A leucine at the end of a helix marks this site, a hydrophobic side chain flanked in sequence by two aspartates. It belongs to a DUF2922 domain-containing protein from Enterococcaceae, possibly shown as a single domain, and the binder is an antibody Fv. Every structure and binding verdict here is computed, not measured.

Target: MKKLTMTFLNEAGNKTYLKPTVASEDLAADKVKEVMDSITDLDLFEKSGEKMYVETKSAKYTETTVTELF

Starting design: VH: QITLKESGPTLVKPTQTLTLTCTFSGFSLSTYRVVDSWIRQPPGKALEWLASILALGIPLNNPSLKSRLTVTKDTSKNQVVLTMTNMDPVDTATYYCARNDGKTKARQTFDIWGQGTLVTVSS VL: DIQMTQSPSSLSTSVGDRVTITCRASQDIGNKLAWYQQKPGKAPKLLIYAASSLQSGVASRFSGSGSGTDFTFTISSLQPEDVATYFCQQYFGGTATFGQGTKLEIK

Here is the predicted structure of the unmutated complex.
């Protein structure tokens, strides 16, 4: 199963992440970017009081395969 | 024509869980820019935002009600579902579903509303 | 928690009059303010977003201004169909809070 990770920068320039629990596999890059842009528009805040999702940085799908040798 | 319709029980007893469904017609919930929300209005009182659900099912809940609320989106049924636990007579209100079409940065505004459904919480 | 306070709570004026309603936020919300109209038994209708931007399909006699904590909603020339309750709403930081409303009547 592929998992989507969306990476943003917070107000301080540090990376922040959003991993949707309900996500379609293999979304096109432009659709993922559109979703990420909509999240930056919300101006959500961290506990520290800084804006959490200020700039979109990257997005990736991750798929893990475990092969047991013994 | 775009319409939203709330459905669910109109009478609920204290402590019960309320489940409301919003059914969308005339547009698809798979549109990634769209934000769908639940808002209530107690009789004679101000509107209160309950929850929103973003693209990919990302929820935003009113912090004062966070532990009581679950919002989910089913794009195959074109529906958004609100579940609110431990109902109390003070939760008696008209419950609205509403949407934001995502075309502007004003994402937590509500450009189309359902007609609303009155939910009474009483013994 | 951001509180929104509207003034006045009710208003009675004549057709053709200029109507002014104010809204104050308990903290700086930038321009993240909307105005709604609600007629009895009906759901609210969005009129203005971003403090001053007119929603598509809304009459030009409606306008809004302000930023920060103090906001103003204006009807330039009151029409009979404008009898309603008007609400401001903040949308700062991923939350939404509504004012208590202003009931507008024609005398």
């Amino acid at each position: 199963m592929k998992k989507l990770t969306m990476t943003f920068l917070n107000e301080a320039g540090n990376k922040t992440y959003l991993k949707p629990t309900v996500a379609s596999e293999d979304l096109a890059a432009d659709k993922v970017k559109e979703v990420m842009d909509s999240i930056t528009d919300l101006d959500l805040f961290e506990k520290s009081g800084e804006k959490m999702y200020v700039e979109t940085k990257s997005a990736k799908y991750t798929e893990t395969t475990v092969t047991e040798l013994f | 024509q775009i319409t939203l319709k709330e459905s669910g029980p109109t009478l609920v007893k204290p402590t019960q869980t309320l489940t409301l469904t919003c059914t969308f017609s005339g547009f698809s919930l798979s549109t990634y820019r769209v934000v769908d929300s639940w808002i209530r209005q107690p009789p004679g009182k101000a509107l209160e935002w309950l929850a929103s659900i973003l693209a990919l099912g990302i929820p935003l809940n009113n912090p004062s009600l966070k532990s009581r609320l679950t919002v989910t989106k089913d794009t195959s049924k074109n529906q958004v579902v609100l579940t609110m636990t431990n109902m109390d007579p003070v939760d008696t209100a008209t419950y609205y579903c509403a949407r934001n079409d995502g075309k502007t940065k004003a994402r937590q505004t509500f450009d189309i509303w359902g007609q609303g459904t009155l939910v009474t919480v009483s013994s | 928690d951001i509180q929104m306070t509207q003034s006045p709570s009710s208003l009675s004026t004549s057709v053709g009059d200029r109507v002014t309603i104010t809204c104050r936020a308990s903290q700086d919300i930038g321009n993240k303010l909307a105005w709604y109209q609600q007629k009895p038994g009906k759901a609210p209708k969005l009129l203005i977003y971003a403090a001053s931007s007119l929603q598509s399909g809304v009459a030009s006699r409606f306008s809004g201004s302000g930023s920060g904590t103090d906001f103003t909603f204006t009807i330039s020339s009151l029409q009979p169909e404008d009898v309603a309750t008007y609400f401001c709403q903040q949308y700062f930081g991923g939350t939404a809070t509504f004012g208590q409303g202003t009931k507008l009547e024609i005398k």

Numbering runs sequentially along each chain, not by an antibody scheme. Binder residues are marked VH or VL, and all others are the target's.

That leucine is L42, and at the start VH L54 and VH R107 lie against it. VH Y32 and VH R33 meet the helix further back, CDR-H2 reaches L18, P20 and L44, and VL meets the loop at D43 and F45.

## Round 1: VH 31 and VL 96

If T to S at VH position 31 and A to V at VL position 96 are introduced, the predicted verdict for binding is improvement. Neither position holds a steady target contact before or after, though VH Q108 now settles against L42. The effect may be an indirect adjustment of the loops, and neither swap can be credited alone. Both are carried forward.

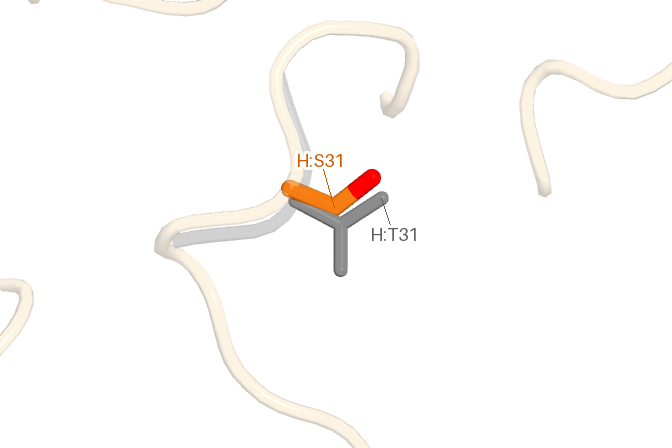
T to S at VH position 31, with no target residue near enough to draw; close-ups show old side chains gray, new ones orange and target residues blue. These views use one predicted model apiece and draw its polar contacts as dashes; only those that persist from model to model count as bonds in the text.

## Round 2: VH 33 and VL 94

The variant with R to F at VH position 33 and G to A at VL position 94 loses a great deal of predicted affinity. In the running best, VH R33 lies against E34, and VL G94 makes a main-chain hydrogen bond with the backbone of L42. The variant cannot be placed reliably on the target, so there are no new contacts to interpret. Both swaps are dropped.

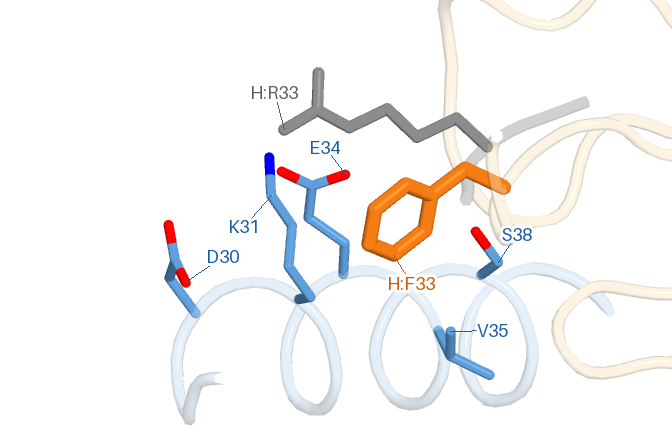
R to F at VH position 33, overlaid on the earlier design's pose, with D30, K31, E34, V35 and S38.

## Round 3: VH 57

Taken on its own, G to F at VH position 57 appears binding-neutral in the model. This CDR-H2 glycine only grazes V22, and the phenylalanine finds no lasting partner. A ring with nothing to bury itself against presumably adds little, and the running best stands.

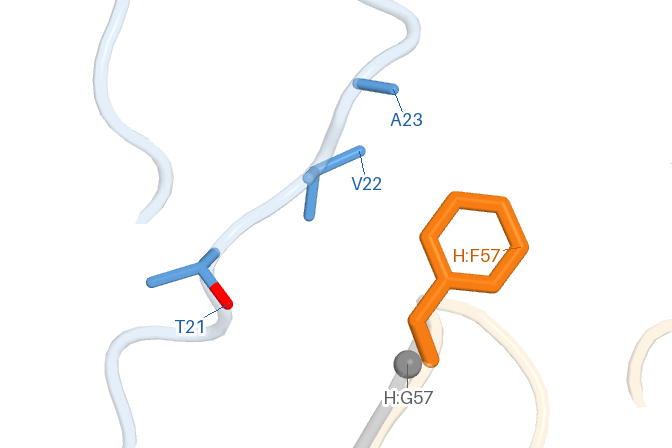
G to F at VH position 57, with T21, V22 and A23.

## Round 4: VH 60

With L to A at VH position 60, the computed verdict is impaired binding. The CDR-H2 leucine nestles against L42 and L44, whereas alanine hardly reaches L44. The contacts of VH R33 with E34 and VL F92 with F45 also disappear, suggesting that trimming this hydrophobic cluster loosens the wider fit. Leucine stays.

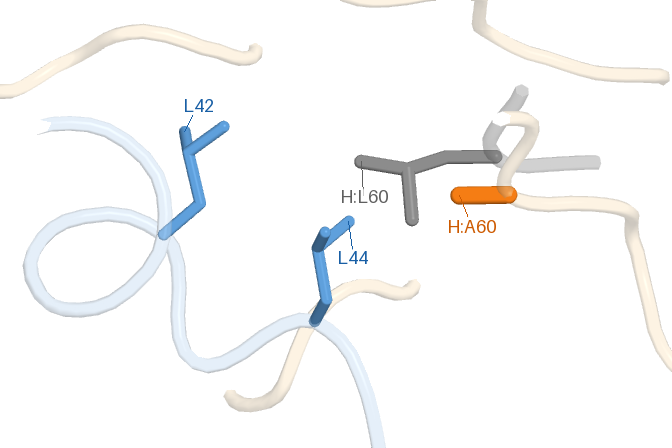
L to A at VH position 60, with L42 and L44.

## Round 5: VH 33

The variant with R to W at VH position 33 loses predicted affinity. Tryptophan rests against E34 just as the CDR-H1 arginine does, so the contact survives while the charge goes. An acidic stretch of helix probably suits a flexible cation better than a bulky neutral ring. Arginine is retained.

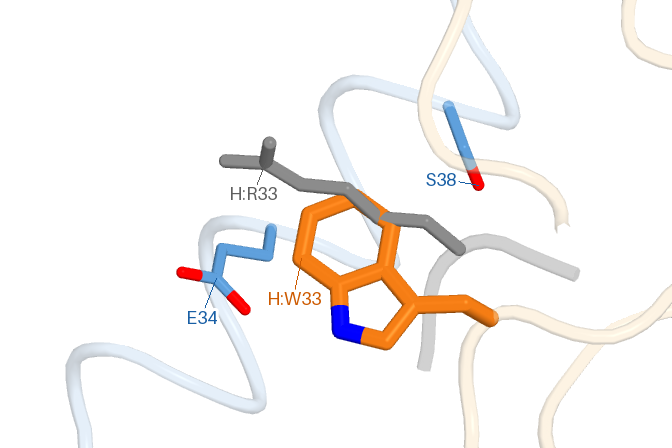
R to W at VH position 33, with E34 and S38.

## Round 6: VH 108

By itself, Q to R at VH position 108 appears to disfavor modelled binding. Either residue reaches L42 from CDR-H3, but with arginine, VH K105 leaves D41, VH R107 no longer rests on S38, and VH R33 leaves E34. Another positive charge in an already basic loop may displace its neighbours. The swap is set aside.

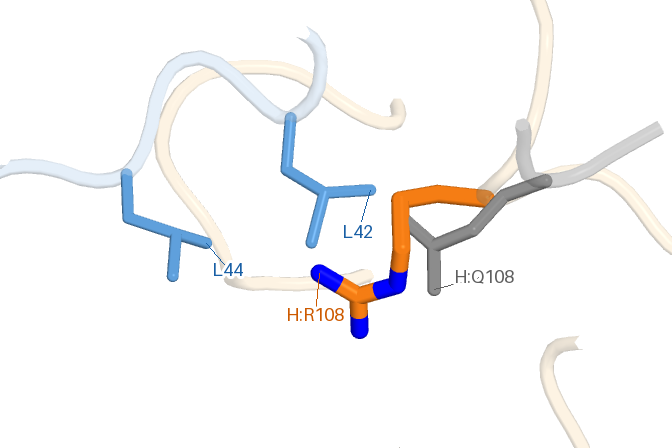
Q to R at VH position 108, with L42 and L44.

## Round 7: VH 58 and VH 108

If I to M at VH position 58 comes with Q to W at VH position 108, the prediction is severe impairment. Beforehand, VH I58 covers L18 and P20 while VH Q108 touches L42. The variant has no trustworthy docked arrangement, so contacts cannot tell us which swap is responsible. Neither is kept.

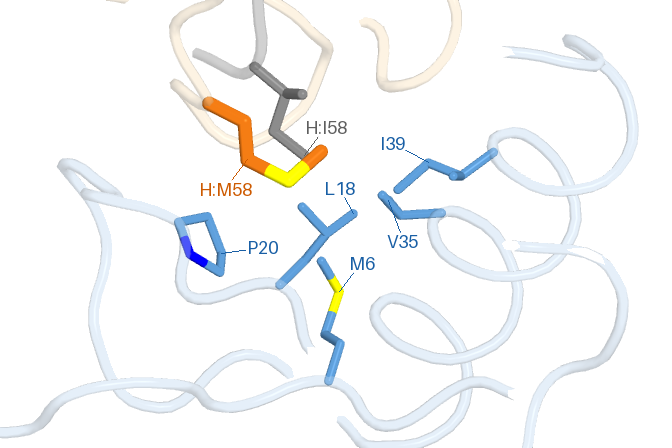
I to M at VH position 58, with M6, L18, P20, V35 and I39.

## Round 8: VH 29 and VH 57

The variant with L to D at VH position 29 and G to N at VH position 57 gains predicted affinity. VH position 29, in CDR-H1, has no stable target contact either way, and VH N57 lacks even the glycine's faint touch on V22. The contacts do not explain this gain. The pair enters the running best together.

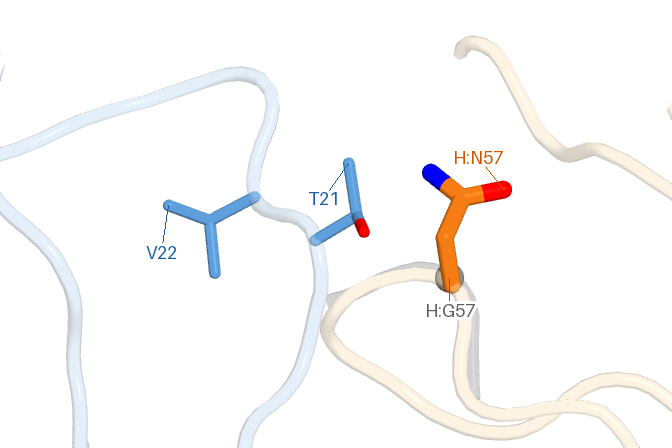
G to N at VH position 57, with T21 and V22.

## Round 9: VH 32 and VH 107

Taken together, Y to D at VH position 32 and R to H at VH position 107 appear to disfavor computed binding strongly. The tyrosine spreads over K31, E34 and V35. Aspartate keeps V35 and forms a salt bridge to K31, but puts negative charge beside E34. Histidine still meets S38, D41 and L42, trading arginine's hydrogen bond to the S38 backbone for one to D41.

VL K32 and VL G94 also gain hydrogen bonds to the target backbone. Lost aromatic surface, charge repulsion or the missing arginine could each outweigh these new bonds. Both swaps are discarded.

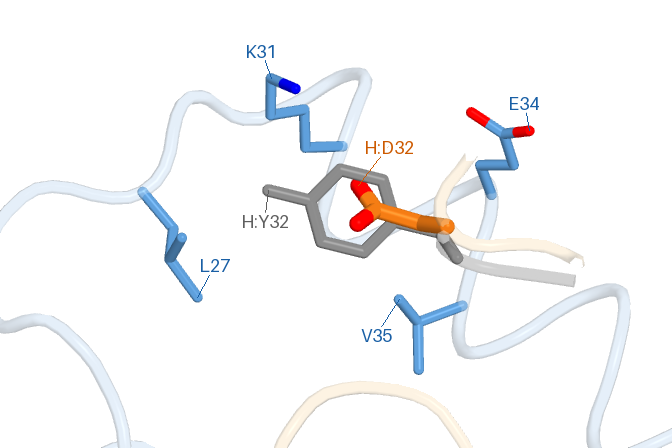
Y to D at VH position 32, with L27, K31, E34 and V35.

## Round 10: VH 33 and VH 107

If R to Q is introduced at both VH position 33 and VH position 107, binding is expected to suffer. VH Q33 stays against E34 but loses the salt bridge. VH Q107 preserves the contacts with S38 and L42, including the bond to the S38 backbone, but lets go of D41. Both losses involve acidic residues, which points to charge mattering at one or both positions. The arginines remain.

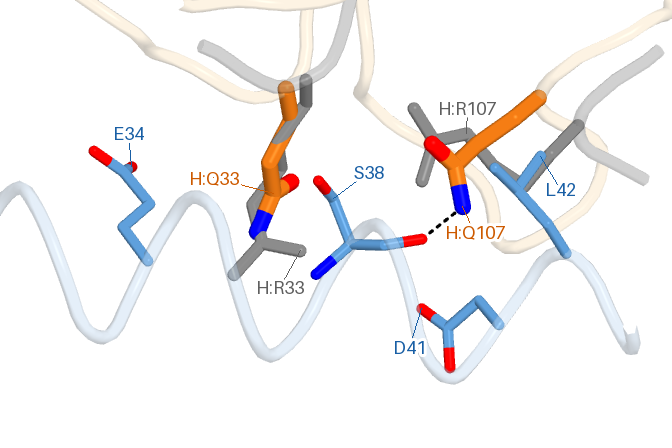
R to Q at VH positions 107 and 33, with E34, S38, D41 and L42.

## Round 11: VH 57 and VH 107

The variant with N to W at VH position 57 and R to T at VH position 107 loses predicted affinity sharply. Neither residue at VH position 57 engages the target steadily. Threonine touches L42 and hydrogen bonds to D41, but gives up arginine's hold on S38, and VH L54 comes off L42. New bonds from VL K32, VL G93 and VL G94 to the target backbone do not compensate. Shortening VH R107 is the likelier cause, though it is not isolated. The running best is unchanged.

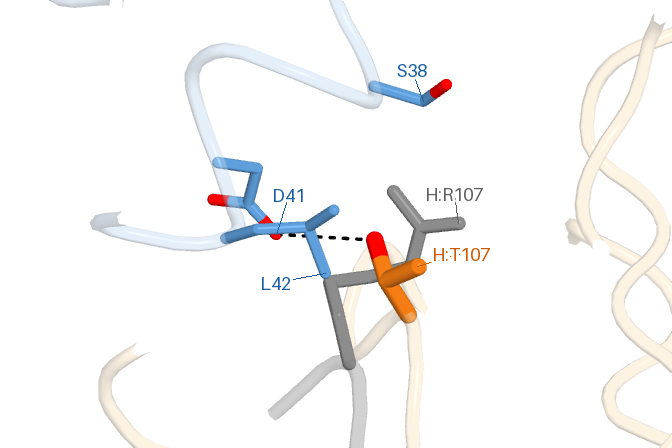
R to T at VH position 107, with S38, D41 and L42.

## Round 12: VH 58 and VH 60

As a pair, I to T at VH position 58 and L to S at VH position 60 appear to disfavor modelled binding heavily. Threonine keeps L18 but exchanges P20 for I39, and serine only brushes L44, where leucine sits firmly. Elsewhere, VH L54 gains I39 and VH R107 gains a salt bridge to D41. Even so, small hydroxyl side chains seem poor cover for this hydrophobic patch, and neither is adopted.

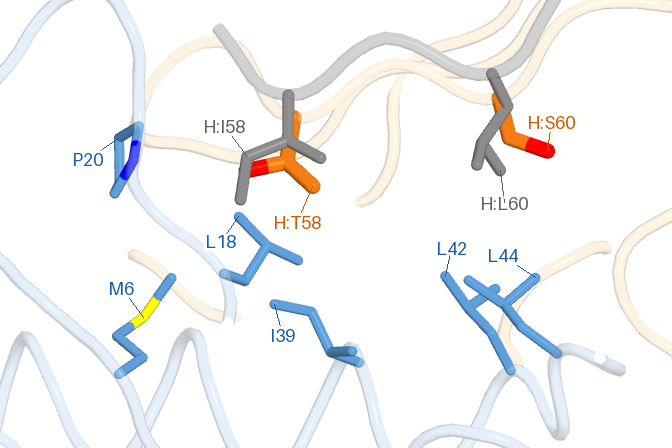
I to T at VH position 58 and L to S at VH position 60, with M6, L18, P20, I39, L42 and L44.

## Round 13: VL 94

With G to A at VL position 94 alone, the predicted verdict is impairment. In the running best, this CDR-L3 glycine skims L42, D43 and L44. Alanine skims L44 and F45 instead, and VH R107 loses its contact with D41. Even a methyl group may be enough to shift how the loops meet. Glycine stays.

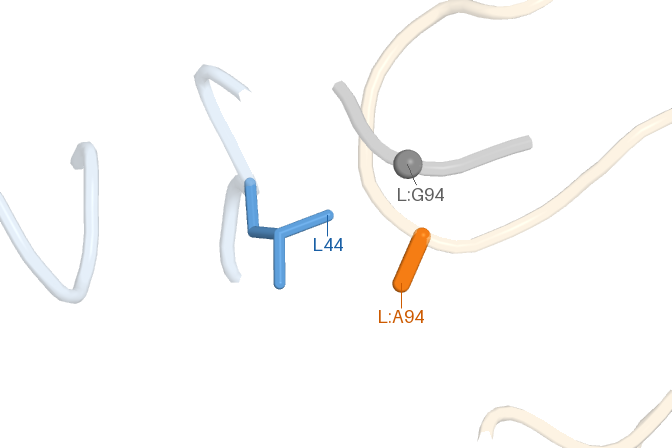
G to A at VL position 94, with L44.

## Round 14: VL 93

The variant with G to N at VL position 93 gains computed affinity. Glycine offers F45 just a hydrogen bond between backbones, while asparagine both bonds to that backbone and lies against the residue. Across the interface, VH R33 gains a salt bridge to D37 and VH Y32 a backbone hydrogen bond to E34, although VH A55 leaves V35 and VH L60 leaves L44. The benefit plausibly combines a fuller grip on F45 with a small reseating along the helix. This becomes the running best.

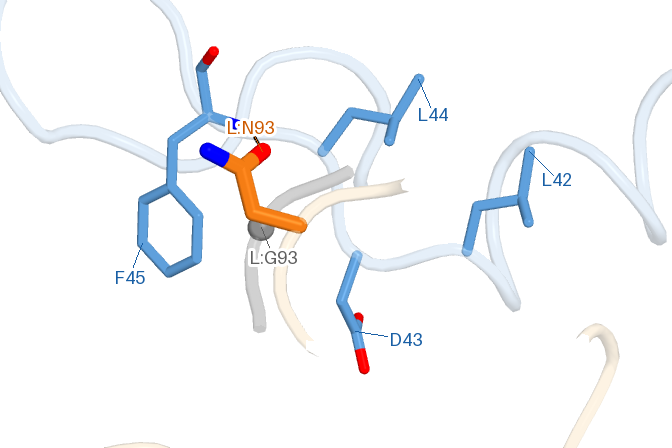
G to N at VL position 93, with L42, D43, L44 and F45.

## Round 15: VL 92

On its own, F to R at VL position 92 appears to disfavor predicted binding. Arginine still lies against F45, but is probably a poorer partner for it than another aromatic ring. VH R107 picks up a hydrogen bond to S38, while VH R33 loses its bridge to D37. Phenylalanine is retained.

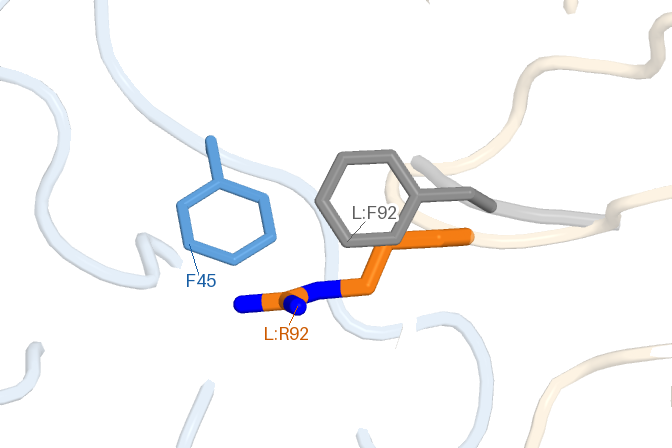
F to R at VL position 92, with F45.

## Round 16: VH 105 and VL 92

If K to R at VH position 105 and F to Y at VL position 92 are introduced, the computed verdict is essentially no change. Arginine keeps lysine's contact with D41 and adds a salt bridge, and tyrosine takes over against F45. Each swap preserves the side chain's character, and the extra bridge brings no evident net benefit. Neither is carried forward.

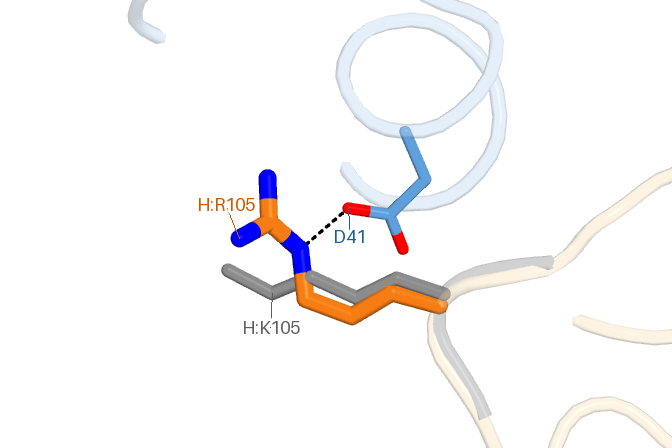
K to R at VH position 105, with D41.

## Round 17: VH 100 and VL 92

The variant with N to D at VH position 100 and F to Y at VL position 92 roughly keeps its predicted affinity. VH position 100, in CDR-H3, has no consistent target contact in either form, and tyrosine again meets F45. VH S30 gains a hydrogen bond to K31, while the bridges from VH R33 to D37 and VH R107 to D41 disappear, so those particular bridges may be dispensable. The running best stands.

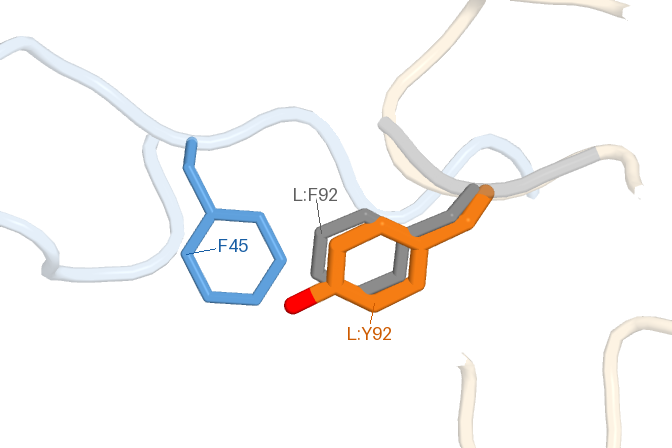
F to Y at VL position 92, with F45.

## Round 18: VH 57 and VH 60

Together, N to G at VH position 57 and L to A at VH position 60 appear to disfavor modelled binding. VH N57 by now rests on V22, which glycine scarcely reaches. Alanine contacts L44 and F45 in place of leucine's L42. VH L54 gains I39 and VH R107 a hydrogen bond to S38, but VH R33 loses D37. The result fits round 4, although reverting VH position 57 may contribute too. Both swaps are dropped.

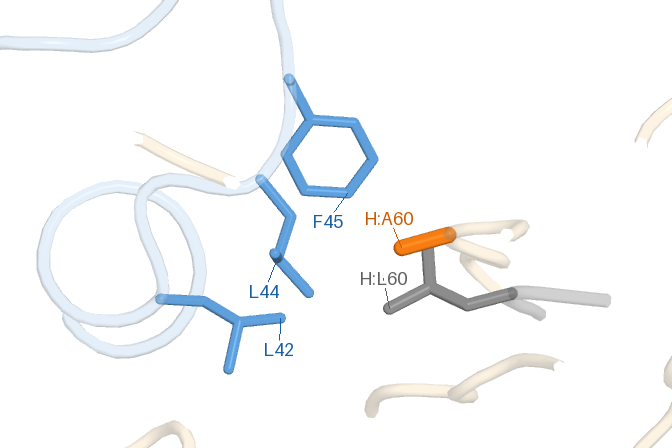
L to A at VH position 60, with L42, L44 and F45.

## The resulting design

The overall best is the design from round 14. In VH it carries L to D at position 29, T to S at position 31 and G to N at position 57. In VL it carries G to N at position 93 and A to V at position 96. It is predicted to bind far better than the start, with moderate confidence in the modelled interface.

Final design: VH: QITLKESGPTLVKPTQTLTLTCTFSGFSDSSYRVVDSWIRQPPGKALEWLASILALNIPLNNPSLKSRLTVTKDTSKNQVVLTMTNMDPVDTATYYCARNDGKTKARQTFDIWGQGTLVTVSS VL: DIQMTQSPSSLSTSVGDRVTITCRASQDIGNKLAWYQQKPGKAPKLLIYAASSLQSGVASRFSGSGSGTDFTFTISSLQPEDVATYFCQQYFNGTVTFGQGTKLEIK

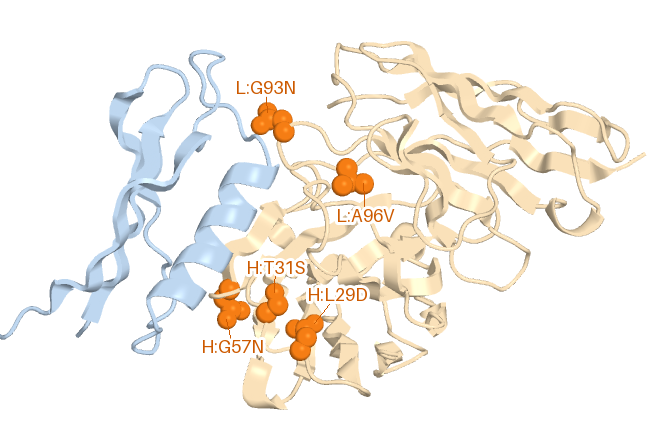
The whole final complex, with the target pale blue, the binder pale orange and side chains that differ from the start as orange spheres.

## What this target wants

The predictions favor hydrophobic cover for L42 and the nearby surface at L18 and P20. VH L54, VH L60, VH R107 and VH Q108 surround L42, VH L56 and VH I58 extend toward P20, and VH Y32 lays its ring along the helix. Leucine at VH position 60 has the firmest support, since every variant that shortens it fares worse.

Along the acidic face of E34, D37 and D41, they favor long, positive side chains: arginine at VH positions 33 and 107, and lysine or arginine at VH position 105. VL K32 adds a salt bridge to D43. At F45, they favor an aromatic ring at VL position 92 and asparagine at VL position 93, followed by glycine at VL position 94. VH D29, VH S31, VH N57 and VL V96 are worth keeping, though their separate roles are unresolved.

The single swaps to avoid, on these predictions, bring tryptophan to VH position 33, alanine to VH position 60 or VL position 94, or arginine to VH position 108 or VL position 92. Paired swaps also argue, less specifically, against an acid at VH position 32, a small polar residue at VH position 58 and a shorter side chain at VH position 107.